Target: NUMOD4 domain-containing protein, from unclassified Bacteroidota.

Target sequence: MLSQQDKEIWVEINEENLHQDENYQLSNFGRIKSFKVFKNEGKIIKGSWVGGYNCIFSKLNSGKSKTFYVHKLVAMYFLKKDKEDQNAVIHLDFDISNNHFYNLKWANNNEMRKHRHLDPNYNKKKIRNSKLTENEIVRIKTILKSKVLKPYRIAQQFGISQTQLARISSGKNWSHIKID

Starting minibinder sequence: HEILLAQVDRPDGSVRVRLYLNSDGTPVYYIYRRKPVSPESLREYIQQAEEEFDEVLRRYRRRQ

Predicted complex (target, then binder):
């Protein structure tokens, strides 16, 4: 009938030992509503950010503050794990500000690592559009041998991923190109 | 200005679900926990409530 994308679902954030004045709702679209000022209707708030991740800082009865990451809350309330070892949450479009539940997935360490390697920003935005030339491979191998630069800097300089660089270094790729 | 269309309570009183329409006609659901409920149990009940409310939404839209 209606697609899941058309239905916003709000749930009360319910954590043990939260201070009684810490009343928040979270939606499957990754929106946060606070009831501190507008106790009946609530107010949509932006929240806070730690390392670019959207979060809420909430006070516990103990007086301590706890950080609640929006993407983890969305996954906890709205997404089912496929496997029990899936304890992390990934952003499918690589935009960590996009906490819509269609963009989130539970992942284990292997799945997370594989996903990260597909991220254009992990491979640097300056990843080249063109194939490496044999002359460039010679330069890459020469710099690797000299150990003048750390590997990640070499990858940046030539517009390739660290994975591509590792394959060149190990000989899995371009093994026919030799230097003296 | 949201409009309340329907409300259902879980038989054990643990969860209440309300269906509203936003001013642009899109549906929005509010889930209220009245007793501790595991996230898994809550997800199951939300799905059940959505199925029930799909019929409510369909009837409302036919009248428009």

All structures and binding outcomes described here were predicted by computer, and none was measured.

## Variant 1: p.Leu57Ile

Leu57, in the binder's helix, had no stable contact with the target. Swapping it for isoleucine was predicted to leave binding essentially unchanged, so the starting design remained the template, the best design so far. Ile57 found no lasting partner either, which probably explained the indifference.

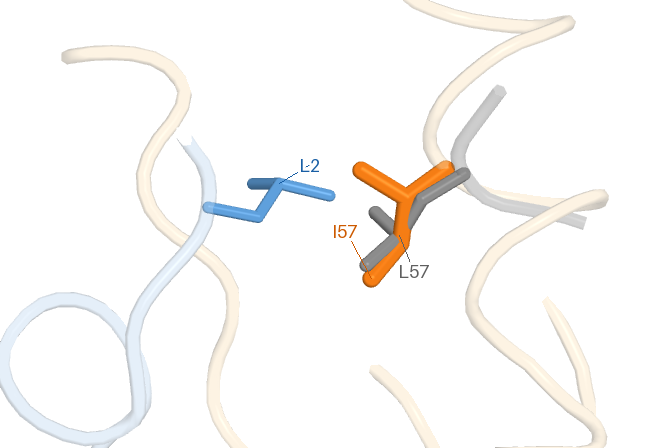
The p.Leu57Ile swap, with the old side chain in gray, the new one in orange and target Leu2 in blue. Throughout, dashed lines are the polar contacts of just the one model drawn; the discussion ignores those that don't recur across predictions.

## Variant 2: p.Ile31Tyr

Ile31, on the binder's third strand, lay against target Ile9, Trp10 and Val11 and shared a backbone hydrogen bond with Trp10. Tyrosine here was predicted to diminish binding sharply and was dropped. The binder could no longer be placed reliably on the target. Plausibly, the ring was too bulky for a spot where the two backbones had to meet.

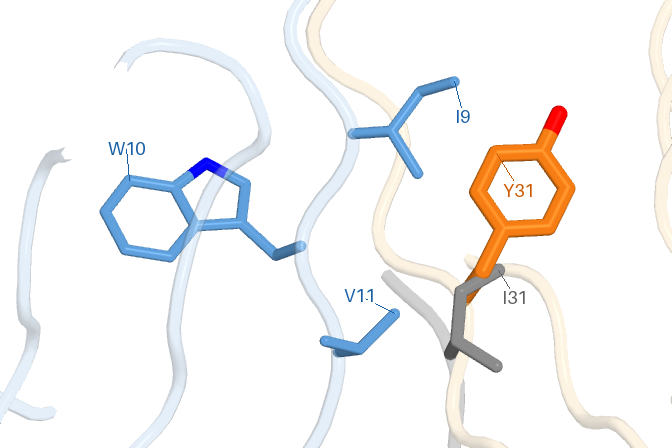
The p.Ile31Tyr swap beside target Ile9, Trp10 and Val11.

## Variant 3: p.Tyr32Met

The next residue along the binder strand, Tyr32, rested on target Glu12. With methionine in its place, computed binding went down, and the template kept tyrosine. The modelled complex was too uncertain to yield new contacts, but a flexible chain may have been a poor substitute for the flat face of a ring.

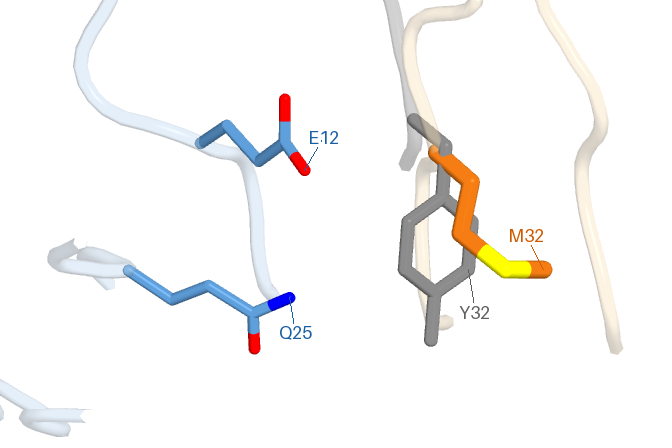
The p.Tyr32Met swap with target Glu12 and Gln25.

## Variant 4: p.Ile31Val

This swap took one carbon from binder Ile31, which touched target Ile9, Trp10 and Val11. The variant was predicted to bind far better and became the template.

Val31 kept the backbone hydrogen bond to target Trp10 and the contact with Val11, but no longer leaned on Ile9. The gain thus came without any new partner. Valine retained the branching near the backbone that suits a strand, and its smaller size may have let the paired strands settle together more comfortably.

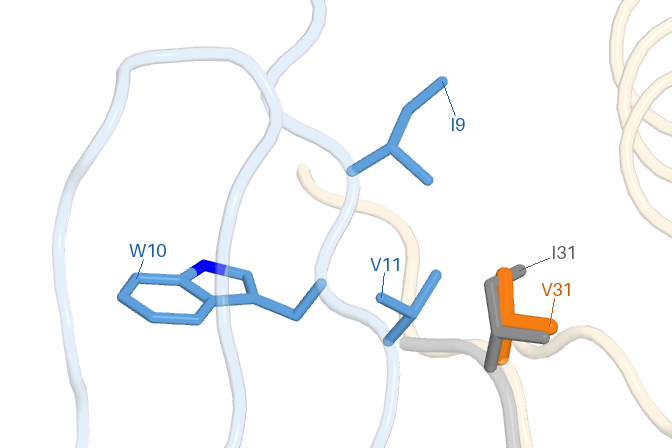
The p.Ile31Val swap alongside target Ile9, Trp10 and Val11.

## Variant 5: p.Val31Leu

Leucine replaced binder Val31, which bonded to the backbone of target Trp10 and touched Val11. Computed binding went down steeply, and valine stayed.

Leu31 preserved both contacts, but nearby binder Arg33 lost its hydrogen bond to target Tyr77. Being larger and branched farther from the backbone, leucine may have nudged the strand out of position. Valine's lead over isoleucine, leucine and tyrosine suggested that room here was limited.

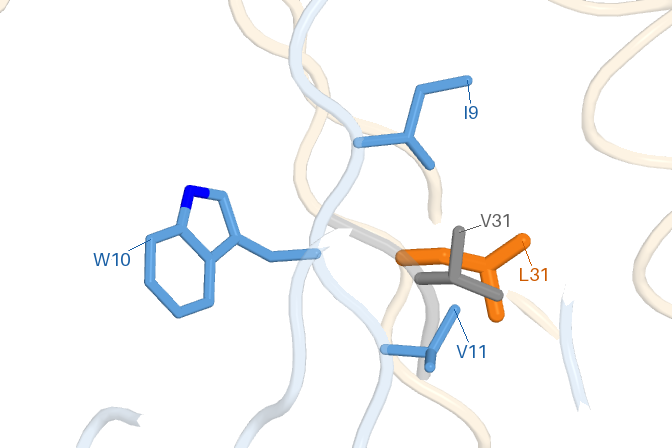
The p.Val31Leu swap next to target Ile9, Trp10 and Val11.

## Variant 6: p.Arg43Val + p.Ile46Leu

Two residues in the binder's helix changed together. Arg43 had hydrogen-bonded to the backbone of target Met76 and Leu79 while lying along Tyr77, Phe78 and Leu79, and Ile46 had rested on target Ile9. The variant was predicted to bind much worse, and neither swap was kept.

No dependable arrangement of the complex emerged. Valine could not have supplied arginine's reach or side-chain hydrogen bonds, but this variant alone could not divide the loss between the swaps.

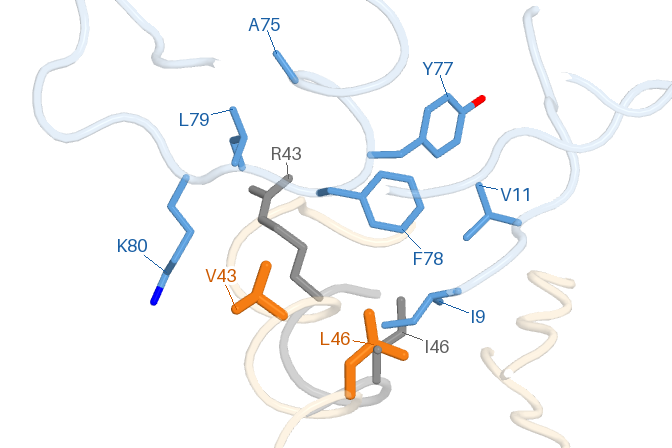
The p.Arg43Val + p.Ile46Leu swaps with target residues including Ile9, Tyr77, Phe78 and Leu79.

## Variant 7: p.Arg33Tyr

Arg33, on the binder's third strand, hydrogen-bonded to target Tyr77 and the backbone of Glu12, and also contacted Asn14. Tyrosine was predicted to diminish binding, so the template was unchanged.

Tyr33 made equivalent hydrogen bonds and added packing against target Val11 and Glu12. These contacts did not explain the decline, although losing a positive charge near the target's Glu12 and Glu15 may have mattered.

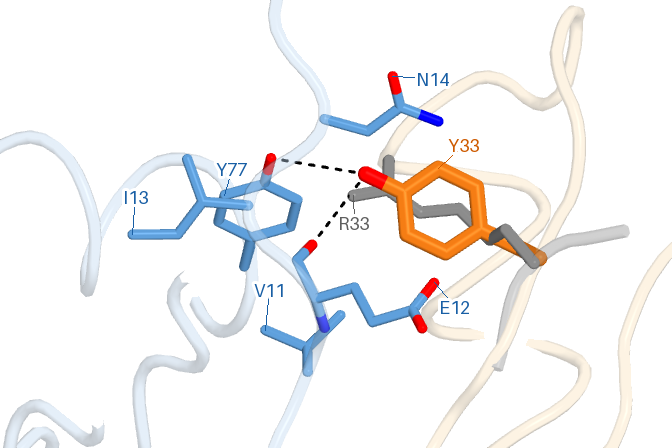
The p.Arg33Tyr swap among target Val11, Glu12, Ile13, Asn14 and Tyr77.

## Variant 8: p.Pro39Lys + p.Glu50Ala

In the binder's helix, Pro39 only grazed target Met76, and Glu50 made faint contact with target Lys7 and Ile9. Together, the two swaps were predicted to boost binding, and both entered the template.

Lys39 formed a salt bridge with target Glu15 and lay against Met76 and Tyr77. Ala50 had no consistent partner, and binder Arg33 lost its hydrogen bond to target Tyr77. Lysine's charged tip and hydrocarbon stem seemed well matched to an acid beside a hydrophobic patch, but neither swap was tested alone, so the gain belonged to the pair.

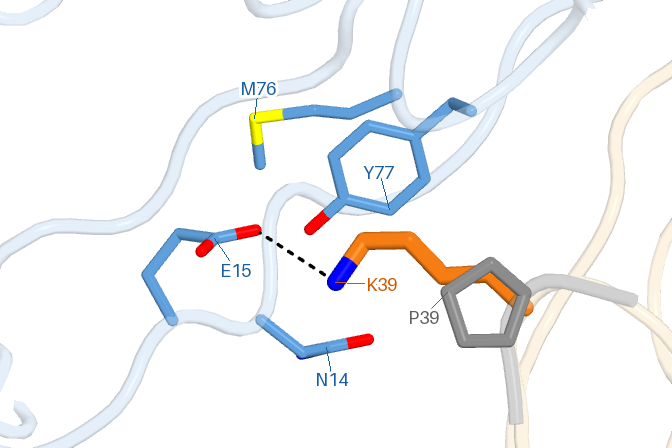
The p.Pro39Lys swap with target Asn14, Glu15, Met76 and Tyr77.

## Variant 9: p.Tyr32Glu

Binder Tyr32, still resting on target Glu12, was exchanged for glutamate. The result was predicted to bind worse and was set aside.

Glu32 scarcely reached target Glu12. Binder Tyr30 also lost contact with target Gln25, and binder Arg33 lost its bond to the Glu12 backbone. Repulsion between the glutamates may have contributed, but since neutral methionine had also fared worse, loss of the ring was the likelier common cause.

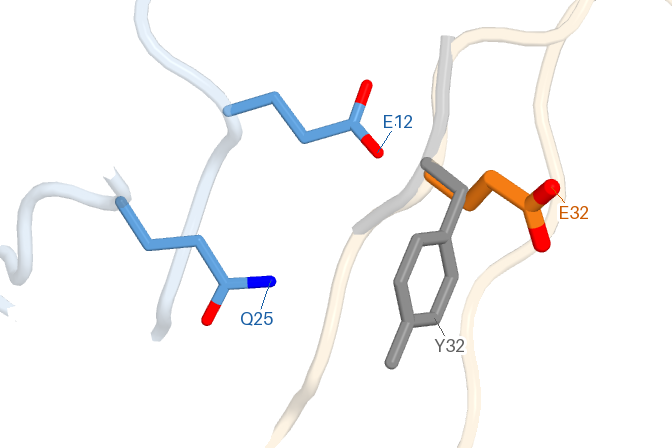
The p.Tyr32Glu swap near target Glu12 and Gln25.

## Variant 10: p.Tyr29Leu

Tyr29, on the binder's third strand, sat against target Lys7 and Ile9 and made backbone hydrogen bonds with Glu8 and Trp10. Computed binding went up with leucine, which was carried forward.

Leu29 kept all those contacts, and the differences appeared elsewhere. Binder Gln47 gained a hydrogen bond to the backbone of target Met1, binder Ala50 met target Ser3, and binder Asp54 came near the similarly charged target Asp6. Meanwhile, the binder's strand lost its packing on target Gln25 and Glu12 and its bond to the Glu12 backbone. The smaller side chain may have let the helix tilt toward the target's N-terminus, at some cost along the strand.

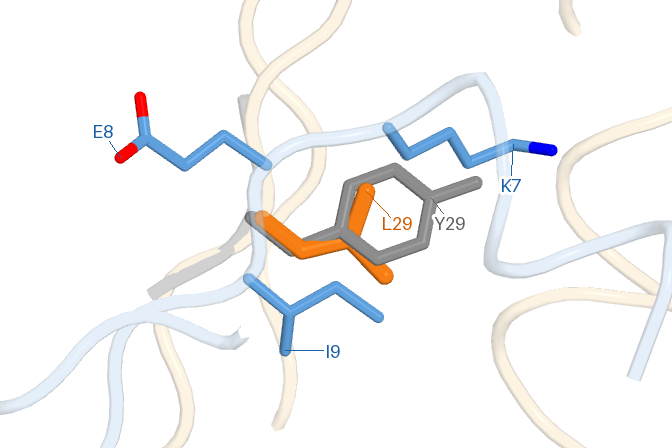
The p.Tyr29Leu swap beside target Lys7, Glu8 and Ile9.

## Variant 11: p.Leu57Glu

Leu57 in the binder's helix now brushed target Lys7. A swap to glutamate was predicted to diminish binding and was not kept.

Glu57 did form a salt bridge with target Lys7, and the binder's strand regained contacts with target Gln25 and Glu12. However, binder Gln47 lost its hydrogen bonds to target Met1 and Gln4, and binder Ala50 shifted from target Ser3 to Gln4. The new charge pair may have drawn the helix away from more valuable interactions.

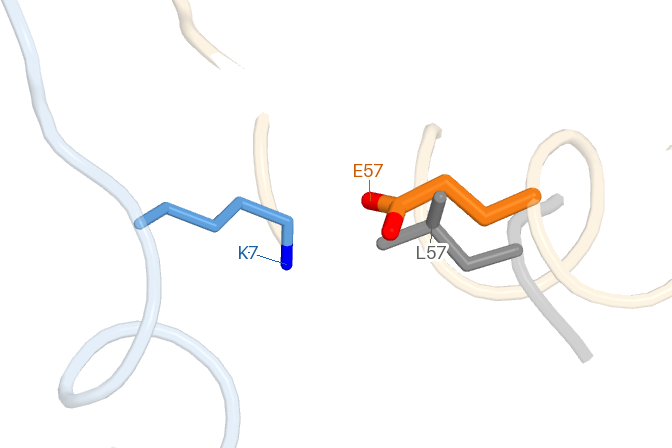
The p.Leu57Glu swap with target Lys7.

## Variant 12: p.Ile46Leu

Binder Ile46, the helix residue resting on target Ile9, was now swapped on its own. Computed binding went down by a wide margin, and the template retained isoleucine.

Leu46 made only glancing contacts with target Gln4, Ile9, Val11 and Phe78, and the helix lost its bond to target Met1 and its packing on Ser3. Because the two side chains are isomers, the loss pointed to shape: isoleucine's branching probably gave a snug fit that leucine could not reproduce.

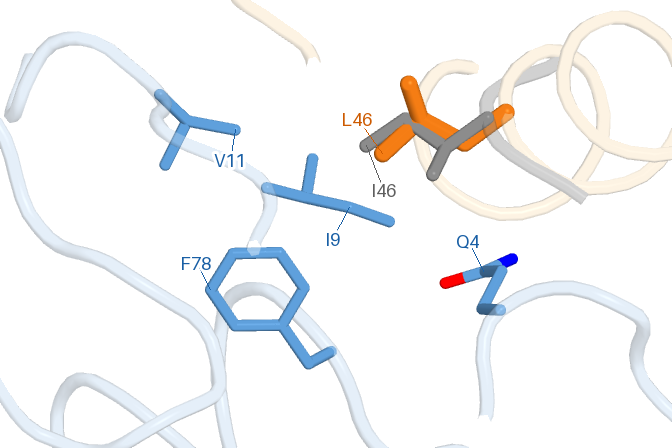
The p.Ile46Leu swap among target Gln4, Ile9, Val11 and Phe78.

## Variant 13: p.Val28Ile

Val28, on the binder's third strand, lay against target Glu8. The isoleucine variant was predicted to bind about equally well, and the template stood.

Ile28 lightly touched target Glu8 and Trp10, while binder Pro27 gained a backbone hydrogen bond with Glu8. Looser packing and the extra bond may have offset each other.

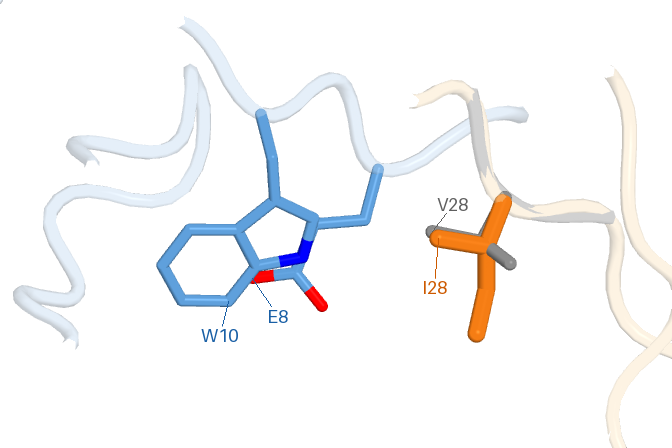
The p.Val28Ile swap next to target Glu8 and Trp10.

## Variant 14: p.Arg43Tyr

From the binder's helix, Arg43 hydrogen-bonded to the backbone of target Met76 and stretched along Tyr77, Phe78 and Leu79. Tyrosine was predicted to diminish binding greatly, so arginine remained.

Tyr43 lay against target Phe78, Leu79 and Lys80 without the Met76 bond, and binder Gln47 lost its bond to target Met1. A target helix ended here, and such ends expose backbone carbonyls. These probably favored a long, positively charged hydrogen-bond donor, a description that fitted neither tyrosine nor the earlier valine.

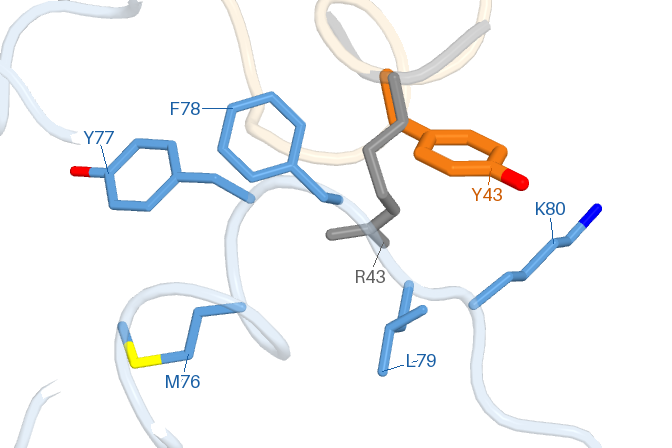
The p.Arg43Tyr swap with target Met76 through Lys80.

## Variant 15: p.Gln47Arg

Gln47, in the binder's helix, hydrogen-bonded to target Gln4 and the backbone of Met1. With arginine there, the design was predicted to bind worse, and the swap was discarded.

Arg47 made neither bond and only skimmed target Gln4, although binder Arg33 recovered its bond to the backbone of target Glu12. Glutamine's shorter, neutral side chain, able both to donate and to accept hydrogen bonds, seemed the better match for the target's N-terminus.

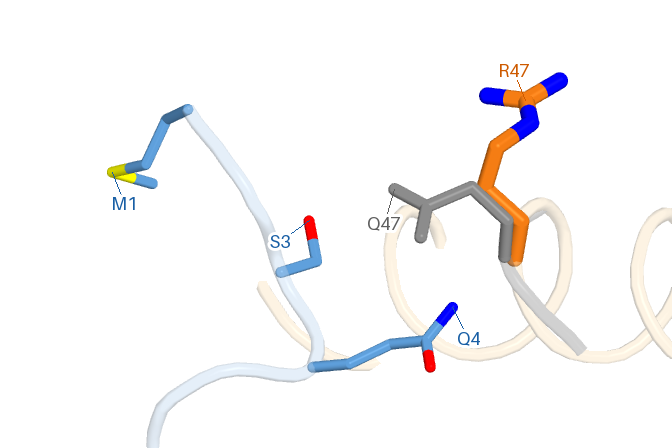
The p.Gln47Arg swap near target Met1, Ser3 and Gln4.

## Final design

The best design carried p.Tyr29Leu + p.Ile31Val + p.Pro39Lys + p.Glu50Ala. It was predicted to bind far better than the starting design, and its interface was modelled with confidence.

Final sequence: HEILLAQVDRPDGSVRVRLYLNSDGTPVLYVYRRKPVSKESLREYIQQAAEEFDEVLRRYRRRQ

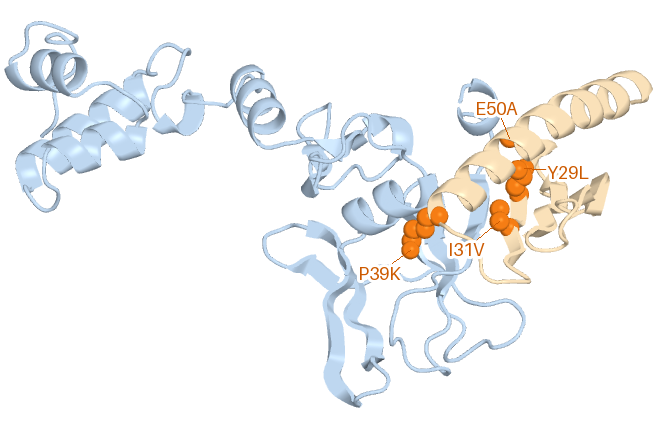
The whole final complex, with the target in pale blue, the binder in pale orange and side chains that differ from the start as orange spheres.

## What the predictions favored

The predictions favored a binder strand paired with the backbone of target Glu8 and Trp10 through binder positions 29 and 31. Modest hydrophobic side chains did best there: leucine at 29 and, above all, valine at 31. Binder Tyr30 covered target Trp10 but was never varied. Tyr32 and Arg33 outperformed their replacements, although Tyr32 had no stable target contact in the final design.

On the binder's helix, the preferred residues were Arg43 for the backbone of target Met76, Ile46 for a close hydrophobic fit on target Ile9, and Gln47 for hydrogen bonds to target Met1 and Gln4. Binder Lys39, favored together with Ala50, paired with target Glu15, while the untested binder Asp54 paired with target Lys7.

The predictions argued against side chains larger than valine at binder position 31, leucine at 46, and giving up the ring at 32, the arginines at 33 and 43, or the amide at 47. Added contacts alone were a poor guide: both a new salt bridge from Glu57 and broader packing by Tyr33 came with weaker computed binding.